Substitutions at an antibody interface with a Bacteroidales XRE family regulator

The starting design is an antibody Fv that sits against a largely helical patch of an XRE family transcriptional regulator from Bacteroidales. All structures and effects on binding described here are computed rather than measured. Numbering is sequential along each chain.

Target sequence: MTITQDGINITKRFFEAIEILRLDKYIRGVQTFTRNHGINYWNMMTIRKEPDKHILKPEYILWLCDDYNISLEWIMNGNGMFYKSKHNHD

Starting design: VH: EVQLVESGGGLVQPGGSLRLSCAASGFTITSYAIHWVRQAPGKGLEWVAATFIDLGESTYADSVKGRFTISADTSKNTAYLQMNSLRAEDTAVYYCARPSKETKGALAYWGQGTLVTVSS VL: DIQMTQSPSSLSASVGDRVTITCRASQSIDNDLAWYQQKPGKAPKLLIYSASNLQSGVPSRFSGSRSGTDFTLTISSLQPEDFATYYCQQILGTITFGQGTKVEIK

Modelled complex:
Amino acid sequence: MTITQDGINITKRFFEAIEILRLDKYIRGVQTFTRNHGINYWNMMTIRKEPDKHILKPEYILWLCDDYNISLEWIMNGNGMFYKSKHNHD
Amino acid sequence: EVQLVESGGGLVQPGGSLRLSCAASGFTITSYAIHWVRQAPGKGLEWVAATFIDLGESTYADSVKGRFTISADTSKNTAYLQMNSLRAEDTAVYYCARPSKETKGALAYWGQGTLVTVSS
Amino acid sequence: DIQMTQSPSSLSASVGDRVTITCRASQSIDNDLAWYQQKPGKAPKLLIYSASNLQSGVPSRFSGSRSGTDFTLTISSLQPEDFATYYCQQILGTITFGQGTKVEIK
Repeated sequence: MTITQDGINITKRFFEAIEILRLDKYIRGVQTFTRNHGINYWNMMTIRKEPDKHILKPEYILWLCDDYNISLEWIMNGNGMFYKSKHNHD
Repeated sequence: EVQLVESGGGLVQPGGSLRLSCAASGFTITSYAIHWVRQAPGKGLEWVAATFIDLGESTYADSVKGRFTISADTSKNTAYLQMNSLRAEDTAVYYCARPSKETKGALAYWGQGTLVTVSS
Repeated sequence: DIQMTQSPSSLSASVGDRVTITCRASQSIDNDLAWYQQKPGKAPKLLIYSASNLQSGVPSRFSGSRSGTDFTLTISSLQPEDFATYYCQQILGTITFGQGTKVEIK
């Protein structure tokens, strides 16, 4: 199965987001997220190592963004602020 | 052919240290998680530790945390288990193992094991 | 930590018998369970991964199944080479093995 460059880039930003959360001291690493959601850690690390060969489940993106107030637009296309603002405006 | 060969086991006194080696062939050691699993004589299997060498991420069982450390020499395609502050209950055959890509973390390949005896 | 309770600890069986071994997880682990066979003096051998997927080269008389947190390894017709100790392993996060089940000749 061939994963598009957009898919690869979204997966890479997902793991970049985890690194940012770790550096901001919200989490210890990938295991914090996988434990909280009952996700197989070893399979998640396989996705991280080979984003061109393994599809990231879209609900993982949703859960990460909801857990830590991360901008979905930042994950999906790299635009805007990493964290959502306190007050969303039109 | 995928192979994992452990070495460095032996007799050591309580409080001592020992370094085990896991030499890999037929694959690049940075491509898979490398696990250590031990088995005390006549007992069951106990997972000890694992690492993703290329990511620098390691995890340890609570029973060995702070005493055991995984490292690697990628130029030798070899992982190491540094065991410090050894106790009698660390006496076991130590295996290194790795998954395959489709087994989702289950350990498809194992070495032959190396015996560590901690005794006065 | 997720505890794996494996039963029975040993059993005696004859060639041709249907053998069933059970592991219970202390919490949900989805299908993240593997089964291993180990013969004396040898390293463990992977039989089943993801609860029910047969590893390459493993005979089809071996099968795995799940009901909630209960996992079962079945040998449909025991062969002489199947006398061994069997372990389950949860692999959701930090890994734990069951205590093992020794299958002995009757």

Target Trp42 rests against heavy-chain Ala33, His35, Ala50 and Phe52 and light-chain Ile95. Heavy-chain CDR-H2 meets target Arg48 and Lys49, while the backbone of light-chain CDR-L3 hydrogen-bonds to target Tyr41 and Trp42.

The first step changes heavy-chain serine 31 to threonine, heavy-chain lysine 101 to tyrosine and light-chain aspartate 32 to glutamine. Ser31 grazes target Lys49, Lys101 forms a salt bridge with target Glu50, and Asp32 hydrogen-bonds to target Asn40. The result is a large predicted loss. The variant cannot be placed reliably; disrupted polar pairings may contribute, but no substitution can be singled out.

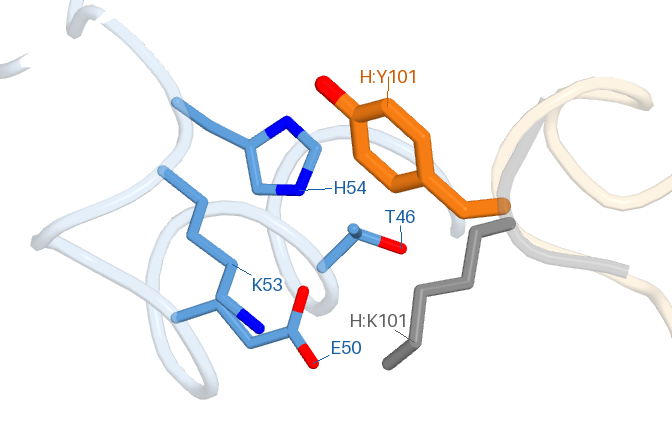
Heavy-chain lysine 101 (gray) to tyrosine (orange), overlaid on the earlier pose, with target Thr46, Glu50, Lys53 and His54 in blue. In every panel, a dashed line is a polar contact in that particular model; a bond that most other predictions lack is treated as absent in the text.

Again from the start, heavy-chain lysine 101 to tyrosine is combined with heavy-chain phenylalanine 52 to valine and aspartate 54 to glutamine. Phe52 touches target Tyr41, Trp42, Met45 and Lys49, and Asp54 pairs with that lysine. Binding is predicted to weaken sharply. No dependable pose emerges, plausibly because an aromatic surface and complementary charges disappear together.

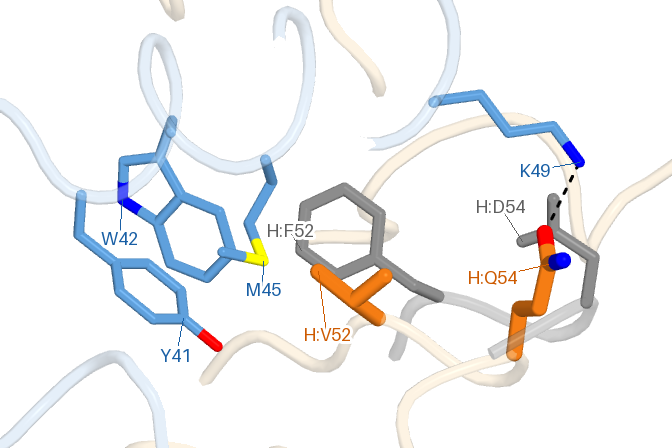
Heavy-chain phenylalanine 52 to valine and aspartate 54 to glutamine, with target Tyr41, Trp42, Met45 and Lys49.

Light-chain leucine 92 to aspartate replaces a side chain lying against target Ile39. A predicted loss follows. The pose becomes uncertain, and a carboxylate is probably a poor neighbour for the nonpolar isoleucine.

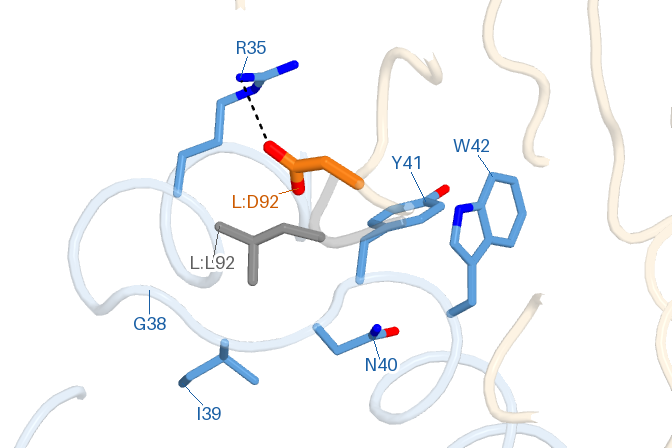
Light-chain leucine 92 to aspartate, with target Arg35 and Gly38 through Trp42.

Heavy-chain glutamate 57 to tryptophan alters a residue that hydrogen-bonds to target Tyr41 and pairs with target Arg48. It is predicted to weaken binding greatly. No convincing complex results, perhaps because the bulky, neutral indole cannot replace the salt bridge.

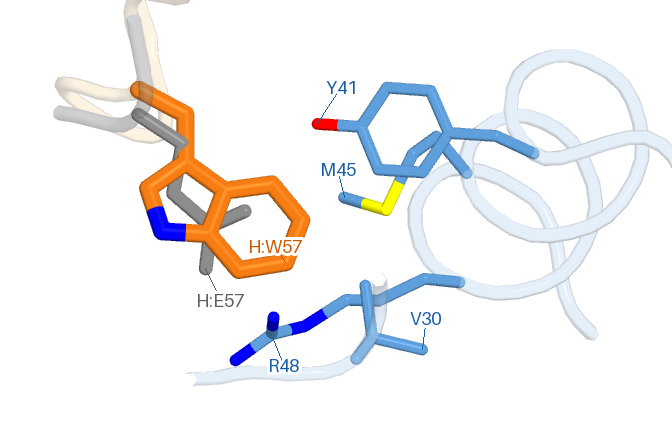
Heavy-chain glutamate 57 to tryptophan, with target Val30, Tyr41, Met45 and Arg48.

The next step changes heavy-chain tyrosine 32 to methionine, histidine 35 to aspartate and alanine 50 to proline. Tyr32 brushes target Lys49, while the others contact target Trp42. Together they bring a large predicted loss. The placement is unresolved; disturbing the tryptophan's surroundings is a possible cause, though the individual effects cannot be separated.

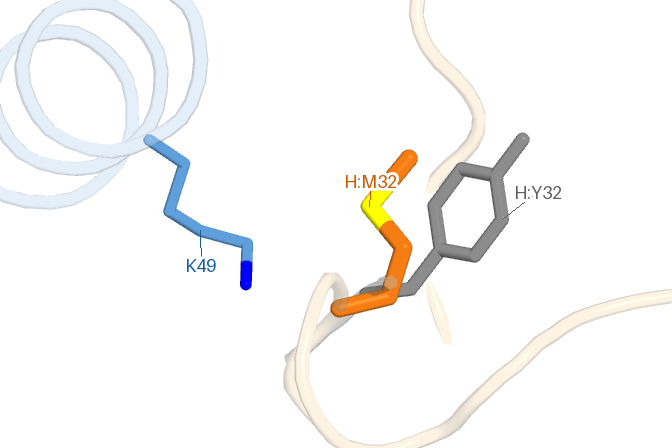
Heavy-chain tyrosine 32 to methionine, overlaid on the earlier pose, with target Lys49.

Heavy-chain lysine 101 to leucine changes only the partner of target Glu50. This is predicted to weaken binding. Without a trustworthy pose, the missing charge pair is a tentative explanation. The starting design remains the running best.

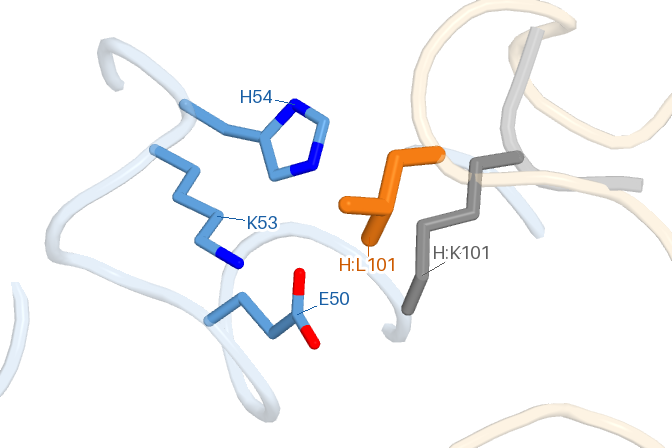
Heavy-chain lysine 101 to leucine, with target Glu50, Lys53 and His54.

Light-chain leucine 92 to phenylalanine returns to the residue that touches target Ile39 and shares a backbone hydrogen bond with target Tyr41. The predicted gain is large, and this variant becomes the running best. Phe92 keeps that bond and spreads across target Gly38, Ile39 and Asn40, suggesting that a broad nonpolar face suits this loop better than leucine or aspartate. Among other shifts, heavy-chain Trp47 meets target Trp42 as heavy-chain Ala33 leaves it, and the backbone bond to target Asn40 passes from heavy-chain Lys104 to light-chain Ile91.

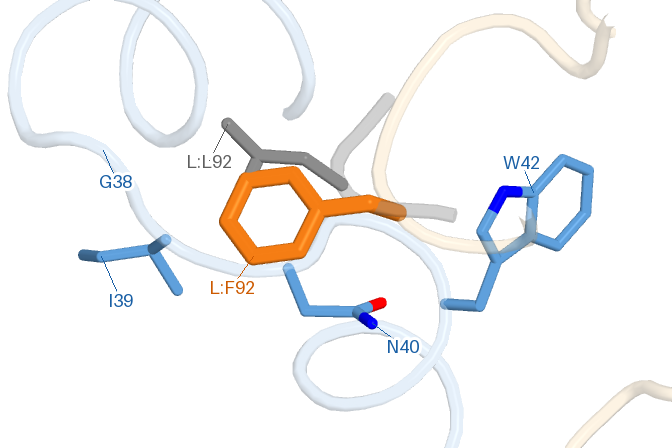
Light-chain leucine 92 to phenylalanine, with target Gly38, Ile39, Asn40 and Trp42.

On this background, heavy-chain serine 58 to threonine modifies a residue with no persistent target contact. Predicted binding is essentially unchanged. Threonine also stays clear of the target, which probably explains the result, and serine is retained.

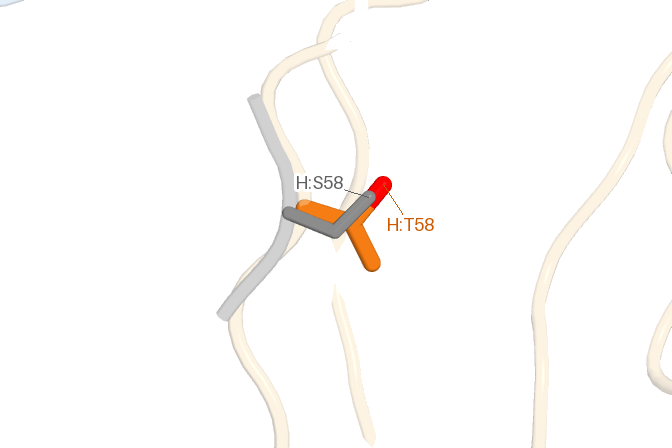
Heavy-chain serine 58 to threonine, with no target residue near enough to draw.

Light-chain isoleucine 95 to lysine changes a neighbour of target Trp42. The outcome is a predicted loss. Lysine still touches the indole, but its charge probably suits that setting poorly. Elsewhere, light-chain Ile91 and Thr94 lose contact with target Trp42 and Gln31 respectively, and heavy-chain Lys101 leaves target Glu50 and lies near the like-charged target Lys53.

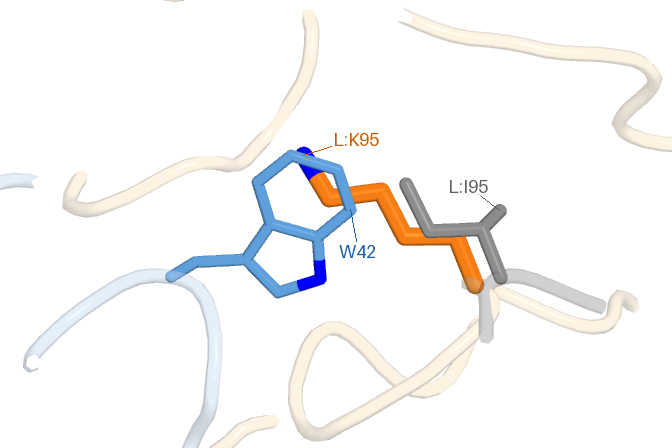
Light-chain isoleucine 95 to lysine, with target Trp42.

Light-chain glycine 93 to tryptophan adds a side chain where the backbone hydrogen-bonds to target Trp42. Binding is predicted to weaken. Trp93 keeps that bond, lies against target Arg35 and Gly38, and bonds to the backbone of target Ile39, while light-chain Thr94 loses its hydrogen bond to target Gln31. These contacts do not readily explain the loss.

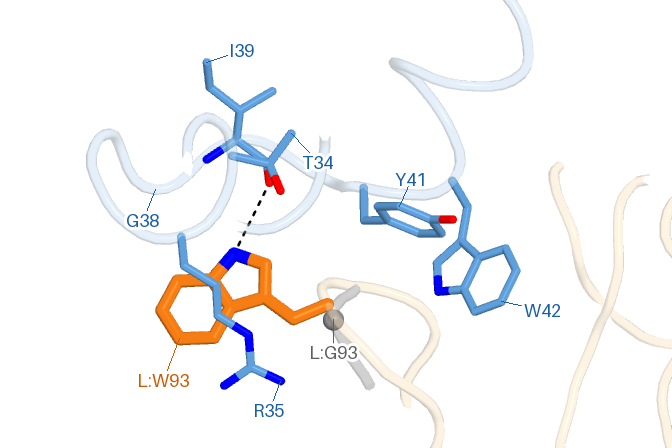
Light-chain glycine 93 to tryptophan, with target residues including Arg35, Gly38, Ile39 and Trp42.

Another step combines heavy-chain glycine 105 to proline with light-chain isoleucine 91 to asparagine and glycine 93 to aspartate. Gly105 has no lasting target contact, Ile91 touches target Trp42 and bonds through its backbone to target Asn40, and Gly93 bonds to target Trp42. The set yields a predicted gain and is carried forward. Pro105 now meets target Trp42, Asn91 keeps only the backbone bond, and Asp93 forms a salt bridge with target Arg35 and a hydrogen bond to target Gln31. New packing and charge pairing may both help, but neither is isolated. Heavy-chain Lys101 loses its bridge to target Glu50, so that pairing appears dispensable here.

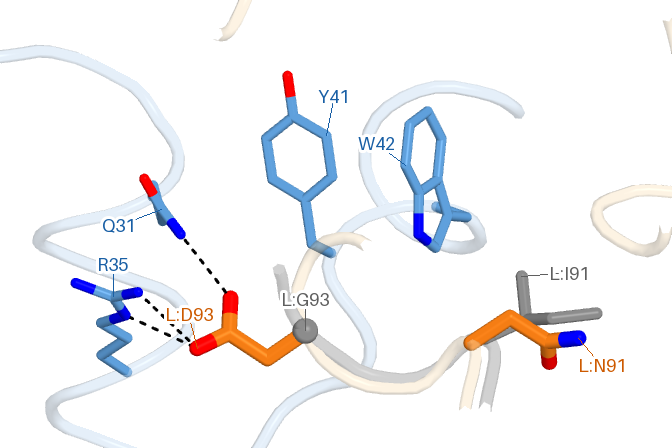
Light-chain glycine 93 to aspartate and isoleucine 91 to asparagine, with target Gln31, Arg35, Tyr41 and Trp42.

Light-chain threonine 94 to phenylalanine changes a residue whose backbone now bonds to target Trp42. It is predicted to strengthen binding and joins the running best. Phe94 preserves the bond and settles against target Gln31 and Tyr41. This packing apparently outweighs the hydrogen bonds those residues lose with light-chain Asp93 and heavy-chain Thr59, respectively.

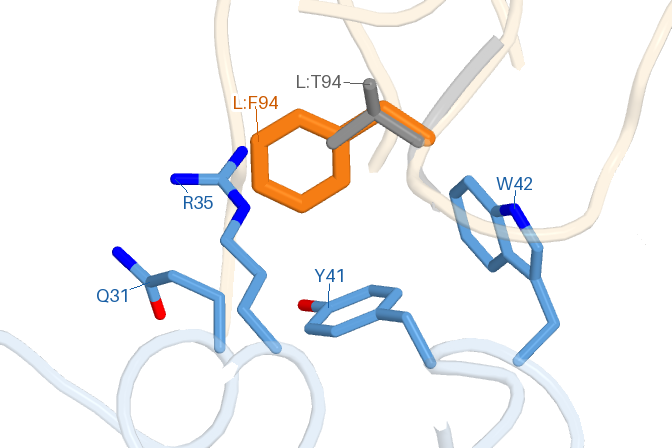
Light-chain threonine 94 to phenylalanine, with target Gln31, Arg35, Tyr41 and Trp42.

Heavy-chain phenylalanine 52 to tyrosine adds a hydroxyl to the ring contacting target Trp42, Met45 and Lys49. Predicted binding stays about level, and phenylalanine is kept. Tyrosine touches the same residues, suggesting that the shared ring does the work.

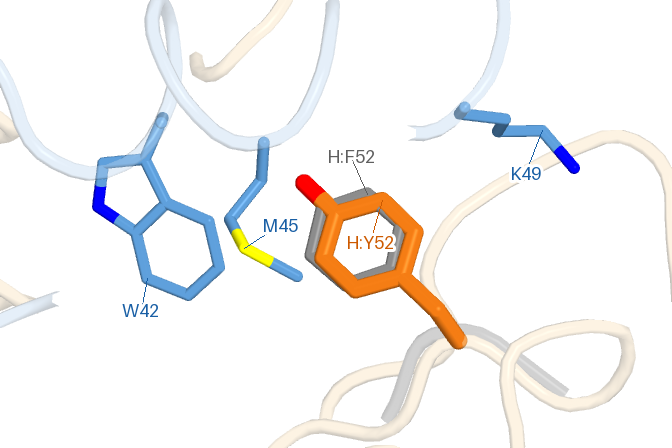
Heavy-chain phenylalanine 52 to tyrosine, with target Trp42, Met45 and Lys49.

Heavy-chain leucine 55 to tryptophan enlarges a side chain resting on target Arg48 and Lys49. A large predicted loss results. Trp55 additionally reaches target Met45, but heavy-chain Phe52 loses contact with target Lys49, so the indole may crowd an already well-fitted patch.

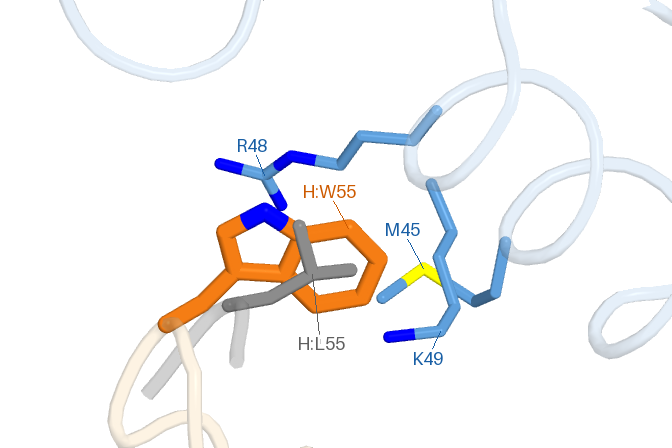
Heavy-chain leucine 55 to tryptophan, with target Met45, Arg48 and Lys49.

Light-chain asparagine 91 to arginine alters a residue whose backbone bonds to target Asn40. The substitution is predicted to weaken binding. Arginine keeps the same bond, so the contacts leave the loss unexplained.

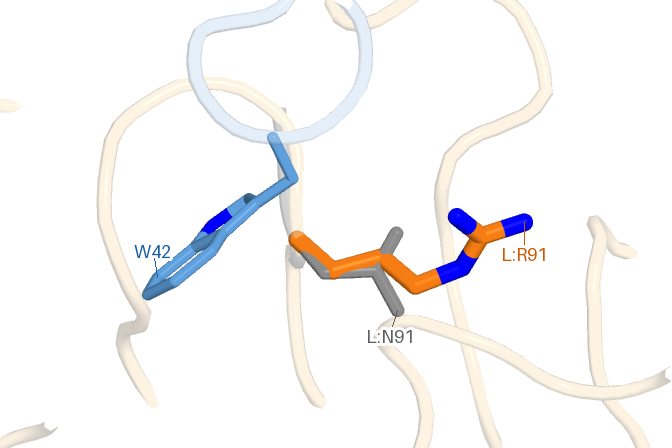
Light-chain asparagine 91 to arginine, with target Trp42.

The best design overall carries heavy-chain Pro105 and light-chain Asn91, Phe92, Asp93 and Phe94. Its interface is confidently modelled, with a large predicted gain over the start.

Final design: VH: EVQLVESGGGLVQPGGSLRLSCAASGFTITSYAIHWVRQAPGKGLEWVAATFIDLGESTYADSVKGRFTISADTSKNTAYLQMNSLRAEDTAVYYCARPSKETKPALAYWGQGTLVTVSS VL: DIQMTQSPSSLSASVGDRVTITCRASQSIDNDLAWYQQKPGKAPKLLIYSASNLQSGVPSRFSGSRSGTDFTLTISSLQPEDFATYYCQQNFDFITFGQGTKVEIK

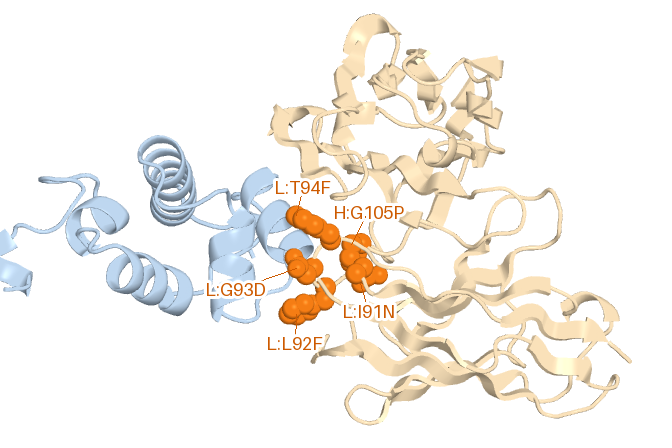
The final complex, with the target pale blue, the binder pale orange and side chains that differ from the start as orange spheres.

For this target, the predictions favor a binder that surrounds target Trp42 with uncharged rings and nonpolar side chains, here heavy-chain His35, Trp47, Ala50, Phe52 (or tyrosine) and Pro105, with light-chain Ile95. The clearest individual predicted gains come from phenylalanine at light-chain 92, over target Gly38 through Asn40, and at light-chain 94, beside target Gln31 and Tyr41, each preserving its backbone hydrogen bond. The favored design also sets acids against the target's bases: heavy-chain Glu57 against Arg48 and, on evidence from combined substitutions only, heavy-chain Asp54 against Lys49 and light-chain Asp93 against Arg35.

The predictions disfavor aspartate at light-chain 92, lysine at light-chain 95, arginine at light-chain 91, and tryptophan at heavy-chain 55 or 57 or light-chain 93. Heavy-chain 55 fares better as leucine, a reminder that touching more of the target does not by itself strengthen predicted binding.